# Nanobody variants against a Maritalea DUF2218 protein

The target is a DUF2218 domain-containing protein from Maritalea.

Target sequence: MKRSTAIFKTEKGERYLGQLVKHFAHKIDAAYEGDKGYIKFEFGTVNLNADHQGLNMLIDALDQEALDRTKKVTENHLVRFAFREELESLDWEDFSFNA

Starting nanobody, numbered sequentially along the chain: EVQLVESGGGLVQPGGSLRLSCAASGGRIGVQVMGWFRQAPGKEREFVAAIFIIFGTPAYADSVKGRFTISADNSKNTAYLQMNSLKPEDTAVYYCAKIYRGNRKDWGQGTLVTVSS

Here is the predicted structure of the unmutated complex.
């Protein structure tokens, strides 16, 4: 299981959370309530949490290829939704839990 | 640098339970990842559990899934490890860690858990 996190710093975190989930919910298991949500792609899952700093994201994926694919799909859509804020990319941090 | 102090270790019989606490000072547990690791005699330190604080989402080593539960209480600046159905194989020094970007860690001093008849 590979994991990665990112934050999109914005005052509109909850709006982007809803927009992102709604975009996928018609075809994929995706849902949100208030400031929390998820999108379950075939290759990976994105967990979403909006707070005062923005939109926090956590990806769970089985391997590195799936992790990278989930990053790209999530990032590309968010970049397009956030065109007015000039978002270009997200700063993903991968976790490995080595001692 | 945050200082982490573990407590709750001790001697317990197989099948018993213990709750470990990890109190932080000199900084917040915050929005980071908190983890528990353990080191048995003659073995390398190994991952036990972690929690992504913002999401409340835990991760567990396969050897402890279903028996151990990690949690955190930001109001008390403390992380917890509830250990149920303990086995002799769980005997180890348990370390709390605050895990930063790049997998850098602040470590606690450890608390000994002994599971023996």
């Amino acid at each position: 299981m590979k994991r990665s996190t990112a934050i999109f710093k914005t005052e509109k975190g909850e709006r982007y959370l809803g927009q992102l989930v709604k975009h996928f919910a018609h075809k994929i298991d995706a849902a949100y309530e208030g400031d929390k949500g998820y999108i379950k792609f075939e290759f990976g899952t994105v967990n979403l949490n909006a707070d005062h700093q923005g939109l926090n994201m956590l990806i769970d994926a089985l391997d590195q290829e799936a992790l990278d694919r989930t990053k790209k799909v999530t990032e590309n859509h968010l970049v397009r939704f956030a065109f007015r804020e000039e978002l270009e990319s997200l700063d993903w941090e991968d976790f490995s839990f080595n001692a | 640098e945050v200082q982490l102090v573990e407590s709750g270790g001790g001697l317990v019989q197989p099948g018993g339970s213990l709750r470990l606490s990890c109190a932080a000072s000199g900084g917040r547990i915050g929005v980071q990842v908190m983890g528990w690791f353990r080191q048995a005699p003659g073995k390398e330190r190994e991952f036990v559990a972690a929690i992504f604080i913002i999401f409340g989402t835990p991760a567990y080593a396969d050897s402890v899934k279903g028996r151990f539960t990690i949690s955190a209480d930001n109001s008390k600046n403390t992380a917890y490890l509830q250990m149920n159905s303990l086995k002799p194989e769980d005997t180890a020094v348990y370390y709390c860690a605050k895990i930063y970007r790049g997998n850098r860690k602040d470590w606690g001093q450890g608390t000994l858990v002994t599971v023996s008849s």

Every structure and effect on binding described here is a computer prediction, not a measurement.

## Variant 1

Q: What does Phe55Tyr + Thr57Val in the nanobody's CDR2 do?

A: The modelled interface deteriorates sharply. Phe55 lies across two target strands, touching Asn47, Leu48, Asn49, Asn56, Met57 and Leu58. Tyrosine reaches target Thr5 and hydrogen-bonds to Met57's backbone, but leaves Asn47 and Leu48. Val57 loses threonine's contact with target Leu58. Neither mutation can be blamed individually.

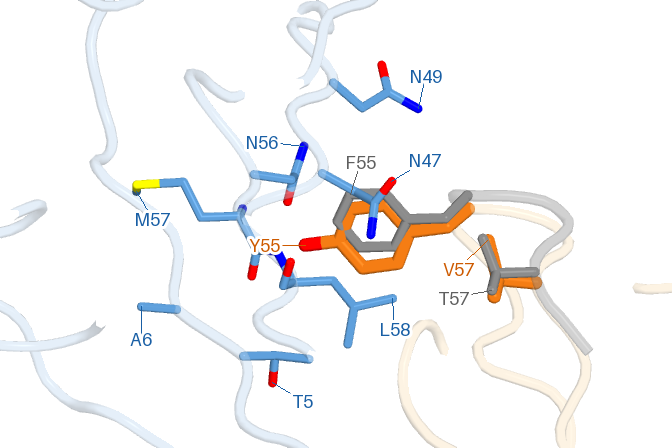
Phe55Tyr + Thr57Val near target Asn47, Met57 and Leu58, with old side chains gray, new ones orange and target residues blue. The close-ups each come from a single predicted structure, whose polar contacts are dashed; the discussion ignores those that don't recur across predictions.

## Variant 2

Q: How does the starting design respond to Phe55Val?

A: The variant is inferior by the score. Valine keeps target Asn47, Asn56 and Leu58 but loses Leu48, Asn49 and Met57. Though hydrophobic, it is probably too small to replace the ring.

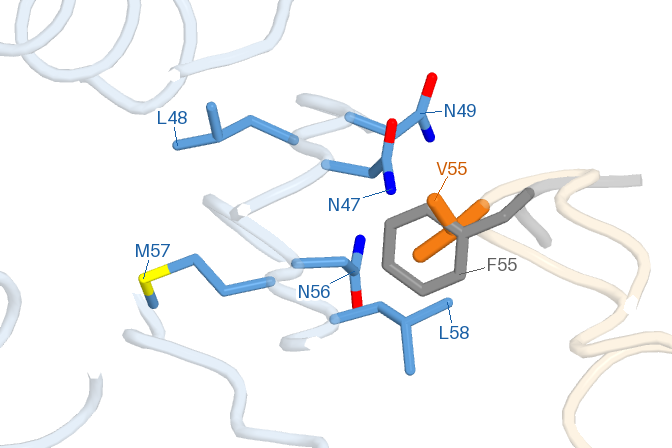
Phe55Val beside target Asn47, Asn49 and Leu58.

## Variant 3

Q: What follows from Phe52Arg + Gly102Ser, in CDR2 and CDR3?

A: The pair is predicted to be severely damaging, leaving no reliable binding arrangement. Phe52 normally rests against target Arg3, Thr5, Leu58, Phe95 and Phe97, while Gly102 has no consistent contact. A positive charge plausibly suits this largely hydrophobic patch poorly, though serine may contribute.

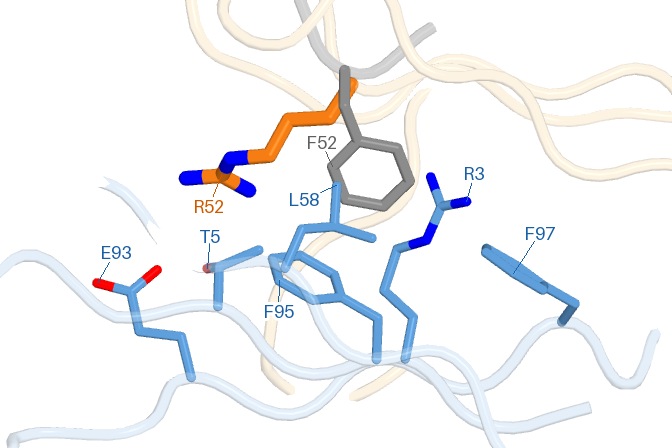
Phe52Arg among target Arg3, Leu58, Phe95 and Phe97.

## Variant 4

Q: How does Phe55Leu + Arg101Lys fare?

A: It is far inferior by the score. Leu55 touches only target Thr5 and Asn56, and nanobody Phe52 loses target Leu58. In CDR3, Lys101 lies against target Glu93 and Phe95 but lacks arginine's salt bridge to Asp91. New backbone hydrogen bonds elsewhere apparently do not compensate.

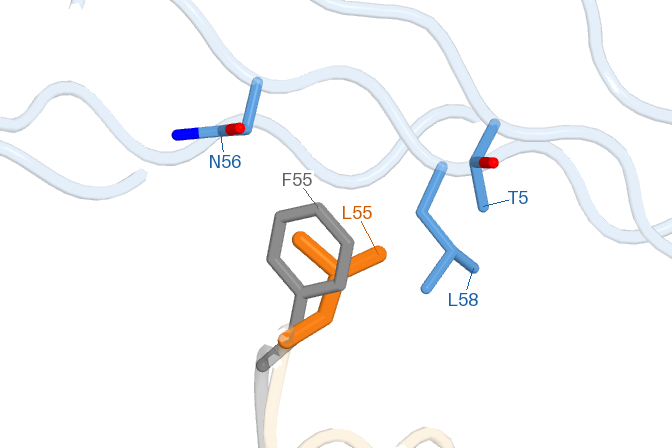
Phe55Leu near target Thr5, Asn56 and Leu58, with the earlier nanobody superimposed on the new pose.

## Variant 5

Q: What about Phe55Thr + Arg101Lys?

A: The modelled interface deteriorates greatly, and the nanobody cannot be placed with confidence. Small, polar threonine probably cannot cover the strands as Phe55 does, but its effect is inseparable from that of Lys101.

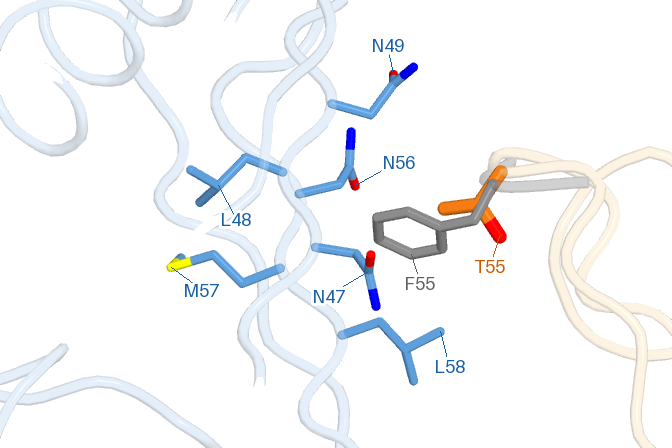
Phe55Thr superimposed on the earlier pose, near target Asn47, Asn56 and Leu58.

## Variant 6

Q: What happens with Ile54Leu in CDR2?

A: It is predicted to be tolerated, scoring about the same. Both isomers touch target Asn49 and Asn56, and Leu54 adds a hydrogen bond from its backbone to Asn49. Their similar bulk seems to serve equally well. The starting design remains the running best.

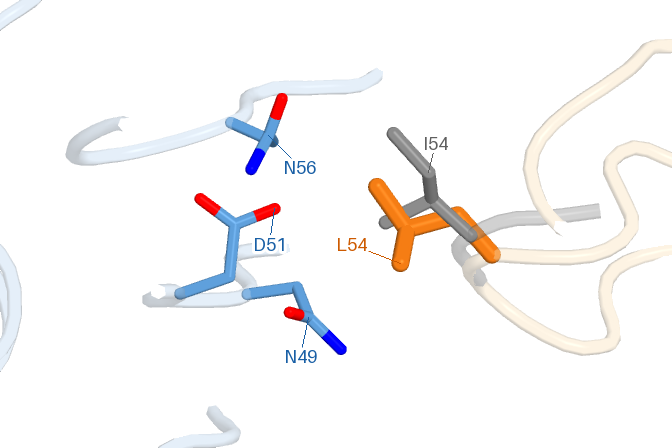
Ile54Leu beside target Asn49 and Asn56.

## Variant 7

Q: Does Asn103Asp in CDR3 change the prediction?

A: The modelled interface is essentially unchanged. Asn103 only grazes the target's tail at Ser96, Phe97 and Asn98, whereas aspartate hydrogen-bonds to Ser96. The cost of stripping water from a charge may offset that bond. The mutation is not kept.

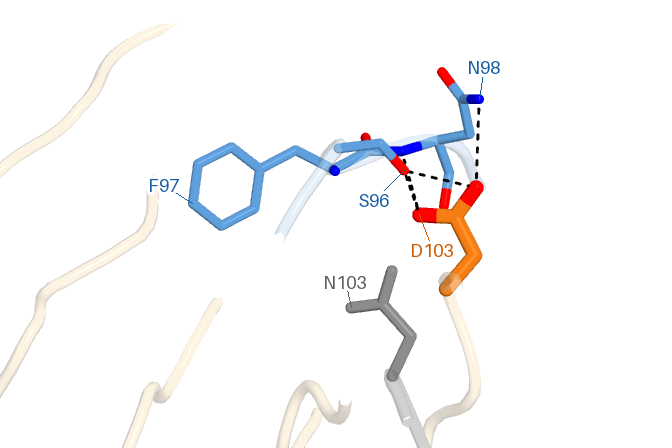
Asn103Asp near target Ser96, Phe97 and Asn98.

## Variant 8

Q: What does Phe55Leu do on its own?

A: It is predicted to be highly damaging. Leucine touches just Thr5 and Leu58 on the target, and nanobody Phe52 again loses Leu58. Gly102 gains backbone hydrogen bonds to target Asp94 and Ser96, suggesting a shifted fit. A large loss therefore does not require variant 4's Arg101Lys.

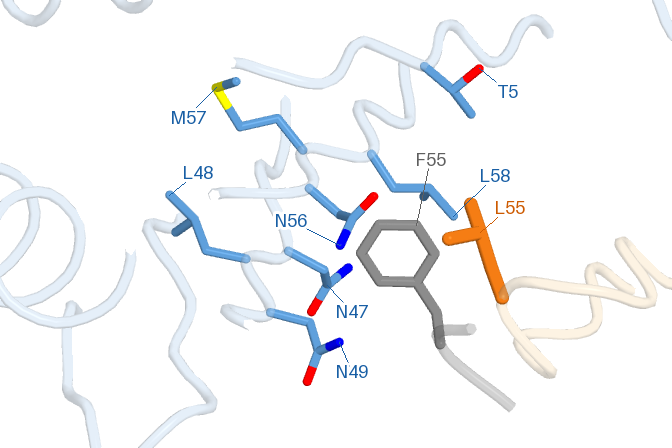
Phe55Leu with target Thr5, Asn47, Asn56 and Leu58.

## Variant 9

Q: What is the effect of Lys105Tyr in CDR3?

A: The modelled interface improves. Like lysine, tyrosine hydrogen-bonds to the backbone of target Asn98, but it also lies against Asn98 and the terminal Ala99. The ring probably helps by adding contact surface while preserving the bond. This becomes the running best, and Tyr105 is carried forward.

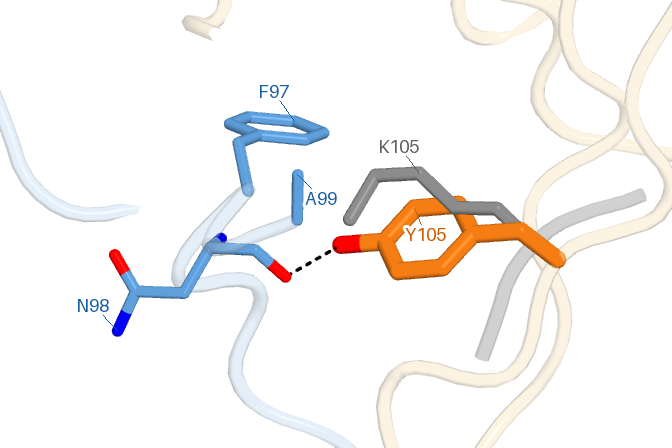
Lys105Tyr beside target Asn98 and Ala99.

## Variant 10

Q: How does Val33Thr in CDR1 compare with the running best?

A: It is far inferior by the score, with no dependable docking. Val33 sits against target Phe95. Threonine has nearly the same shape but replaces a methyl with a hydroxyl, suggesting that this spot needs a nonpolar surface.

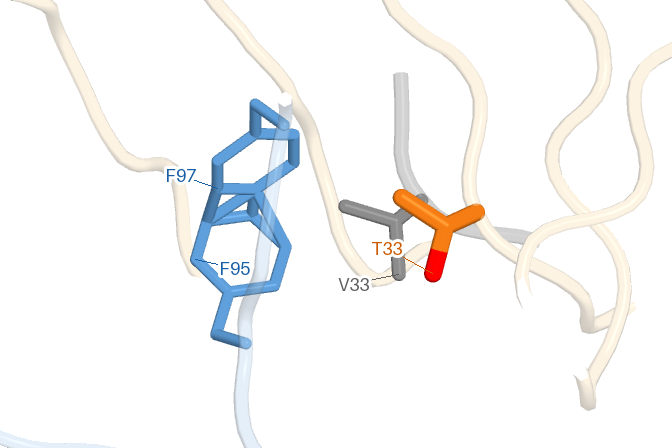
Val33Thr near target Phe95 and Phe97.

## Variant 11

Q: What comes of Phe52Ser?

A: The modelled interface deteriorates drastically, and no convincing arrangement remains. Serine is presumably too small and polar to replace the ring against target Leu58, Phe95 and Phe97. Here a single mutation isolates the predicted importance of Phe52.

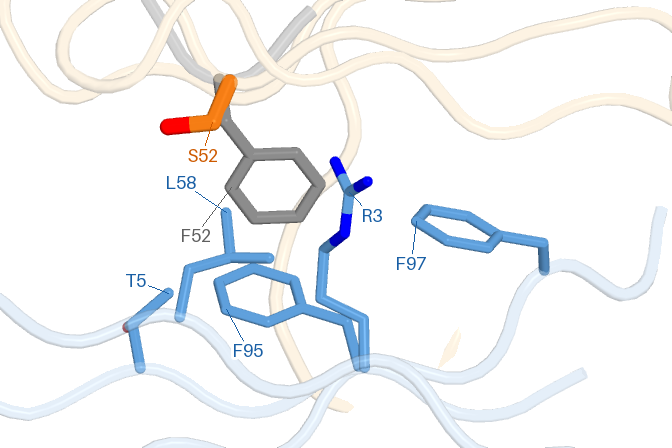
Phe52Ser among target Arg3, Thr5, Leu58, Phe95 and Phe97.

## Variant 12

Q: Where does Phe55Ile stand?

A: It is inferior to the running best by the score. Isoleucine retains target Asn47, Asn56, Met57 and Leu58 but misses Leu48 and Asn49. Nanobody Ala59 also loses target Phe97. A branched chain seems to cover these strands less fully than a flat ring.

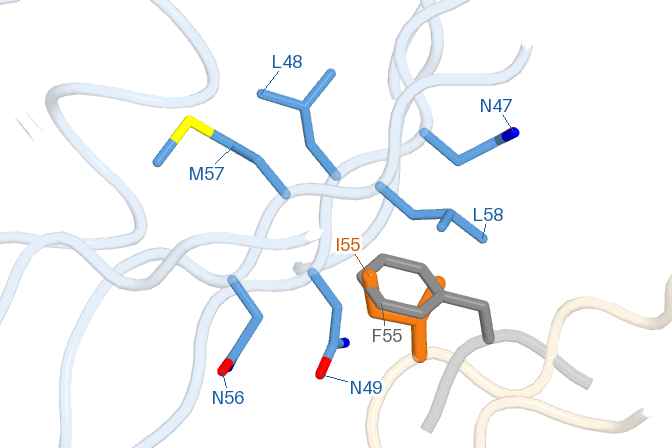
Phe55Ile beside target Asn47, Asn49, Met57 and Leu58.

## Variant 13

Q: How does Phe55Leu behave with Tyr105 present?

A: It is predicted to be damaging, though the drop is smaller than in variant 8. Leucine now touches target Asn47, Leu48, Asn49 and Leu58 but misses Asn56 and Met57, and nanobody Ala59 loses target Phe97. In neither design does it reproduce phenylalanine's whole footprint.

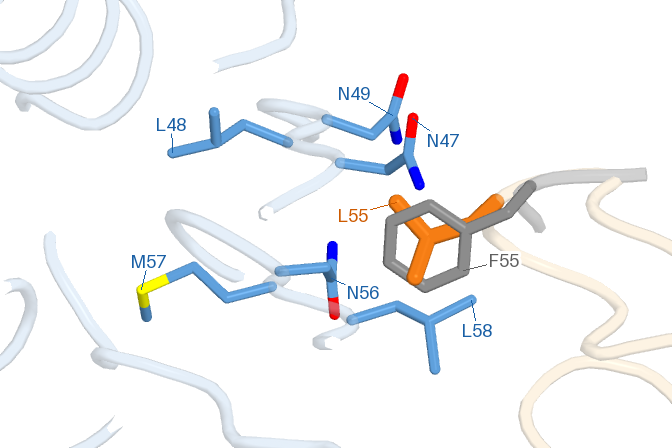
Phe55Leu beside target Asn47, Leu48, Asn49 and Leu58.

## Variant 14

Q: What does Phe55Ala do?

A: The modelled interface deteriorates severely, leaving the nanobody's placement uncertain. A lone methyl group presumably leaves bare most of the target surface that Phe55 covers, consistent with a need for a broad side chain.

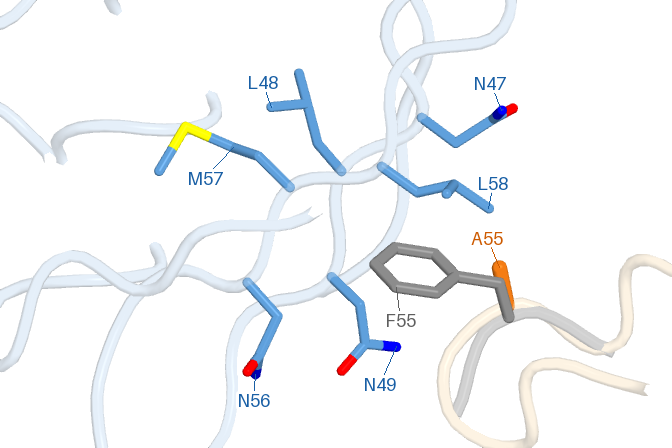
Phe55Ala superimposed on the earlier pose, near target Asn47, Asn56 and Leu58.

## Variant 15

Q: What is the result of Tyr105Ile?

A: The variant is inferior by the score. Isoleucine makes no lasting target contact, giving up tyrosine's hydrogen bond to Asn98 and its packing against Asn98 and Ala99. Nanobody Asn103 also loses a hydrogen bond to target Ser96. Hydrophobicity alone appears insufficient, so Tyr105 stays.

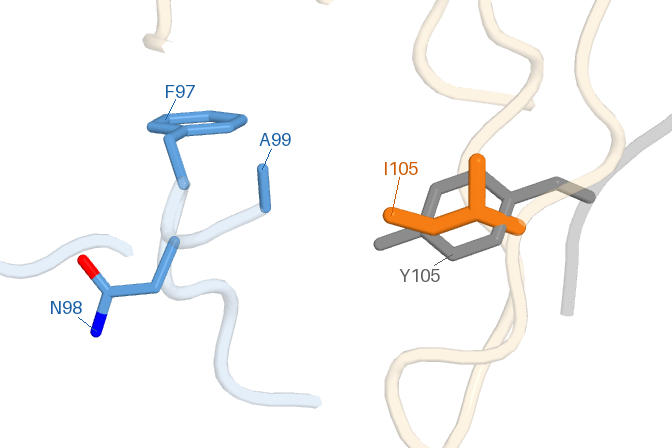
Tyr105Ile near target Asn98 and Ala99.

## Variant 16

Q: How does Val31Arg in CDR1 affect the complex?

A: It is predicted to be advantageous. Valine has no consistent target contact, whereas arginine forms a salt bridge with target Asp51, hydrogen-bonds to Gln53 and Asn56, and rests against Gln53. Reaching this polar patch apparently outweighs nanobody Ala59 losing target Phe97. Arg31 joins Tyr105 in the running best.

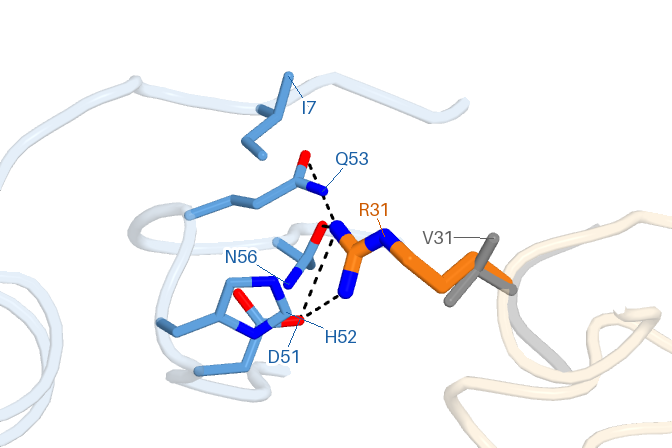
Val31Arg with target Asp51, Gln53 and Asn56.

## Variant 17

Q: What happens with Thr57Val + Arg101Pro?

A: The modelled interface improves, and both mutations are kept. Val57 preserves threonine's contact with target Leu58. Pro101 gives up arginine's salt bridges to target Asp91 and Glu93 but packs against Glu93 and Phe95. Nanobody Gly102 gains a backbone-to-backbone hydrogen bond with target Asp94, and nanobody Asn103 bonds to the backbone of target Asn98. Proline may hold CDR3 in a suitable shape, but neither mutation is tested alone.

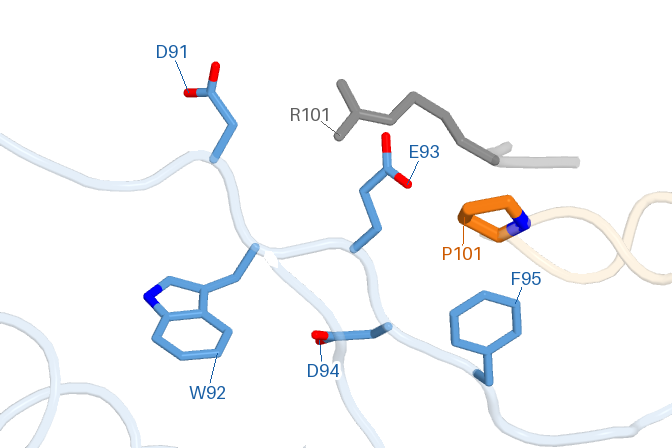
Arg101Pro beside target Asp91, Glu93, Asp94 and Phe95.

## What the target wants from a binder

The best design overall carries Val31Arg + Thr57Val + Arg101Pro + Lys105Tyr. It is far superior to the start by the score, and its interface is predicted with confidence.

Final nanobody: EVQLVESGGGLVQPGGSLRLSCAASGGRIGRQVMGWFRQAPGKEREFVAAIFIIFGVPAYADSVKGRFTISADNSKNTAYLQMNSLKPEDTAVYYCAKIYPGNRYDWGQGTLVTVSS

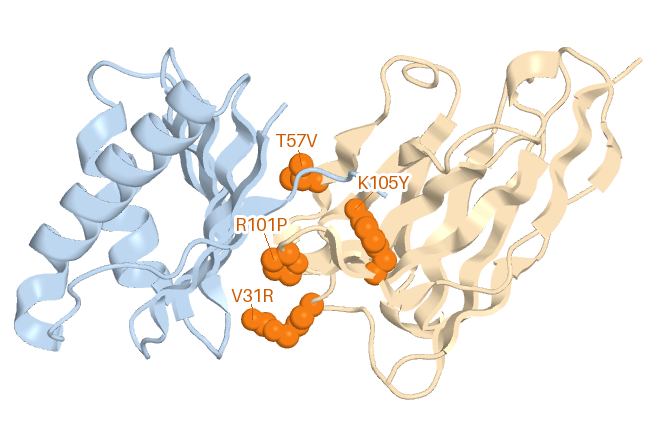
The final complex, with the target pale blue, the nanobody pale orange and side chains that differ from the start as orange spheres.

The predictions favor a hydrophobic center in the nanobody. Phe55 spans the target strands at Asn47–Asn49 and Asn56–Leu58, Phe52 meets target Leu58, Phe95 and Phe97, and nonpolar Val33 sits against target Phe95. Nanobody Phe37, Phe47, Ala50 and Ile99 also surround target Phe97, though their importance is untested.

Around that center, the predictions favor a long, positive side chain at nanobody position 31 for target Asp51, and a hydrogen-bonding ring at 105 for the target's tail. Val57 and Pro101 are favored as a pair, so salt bridges from 101 appear dispensable. Position 54 accepts isoleucine or leucine, and 103 accepts asparagine or aspartate.

The same predictions argue against smaller or aliphatic replacements for Phe55, polar residues at nanobody positions 33 and 52, and isoleucine at 105. An extra hydrogen bond seems a poor trade for lost aromatic packing.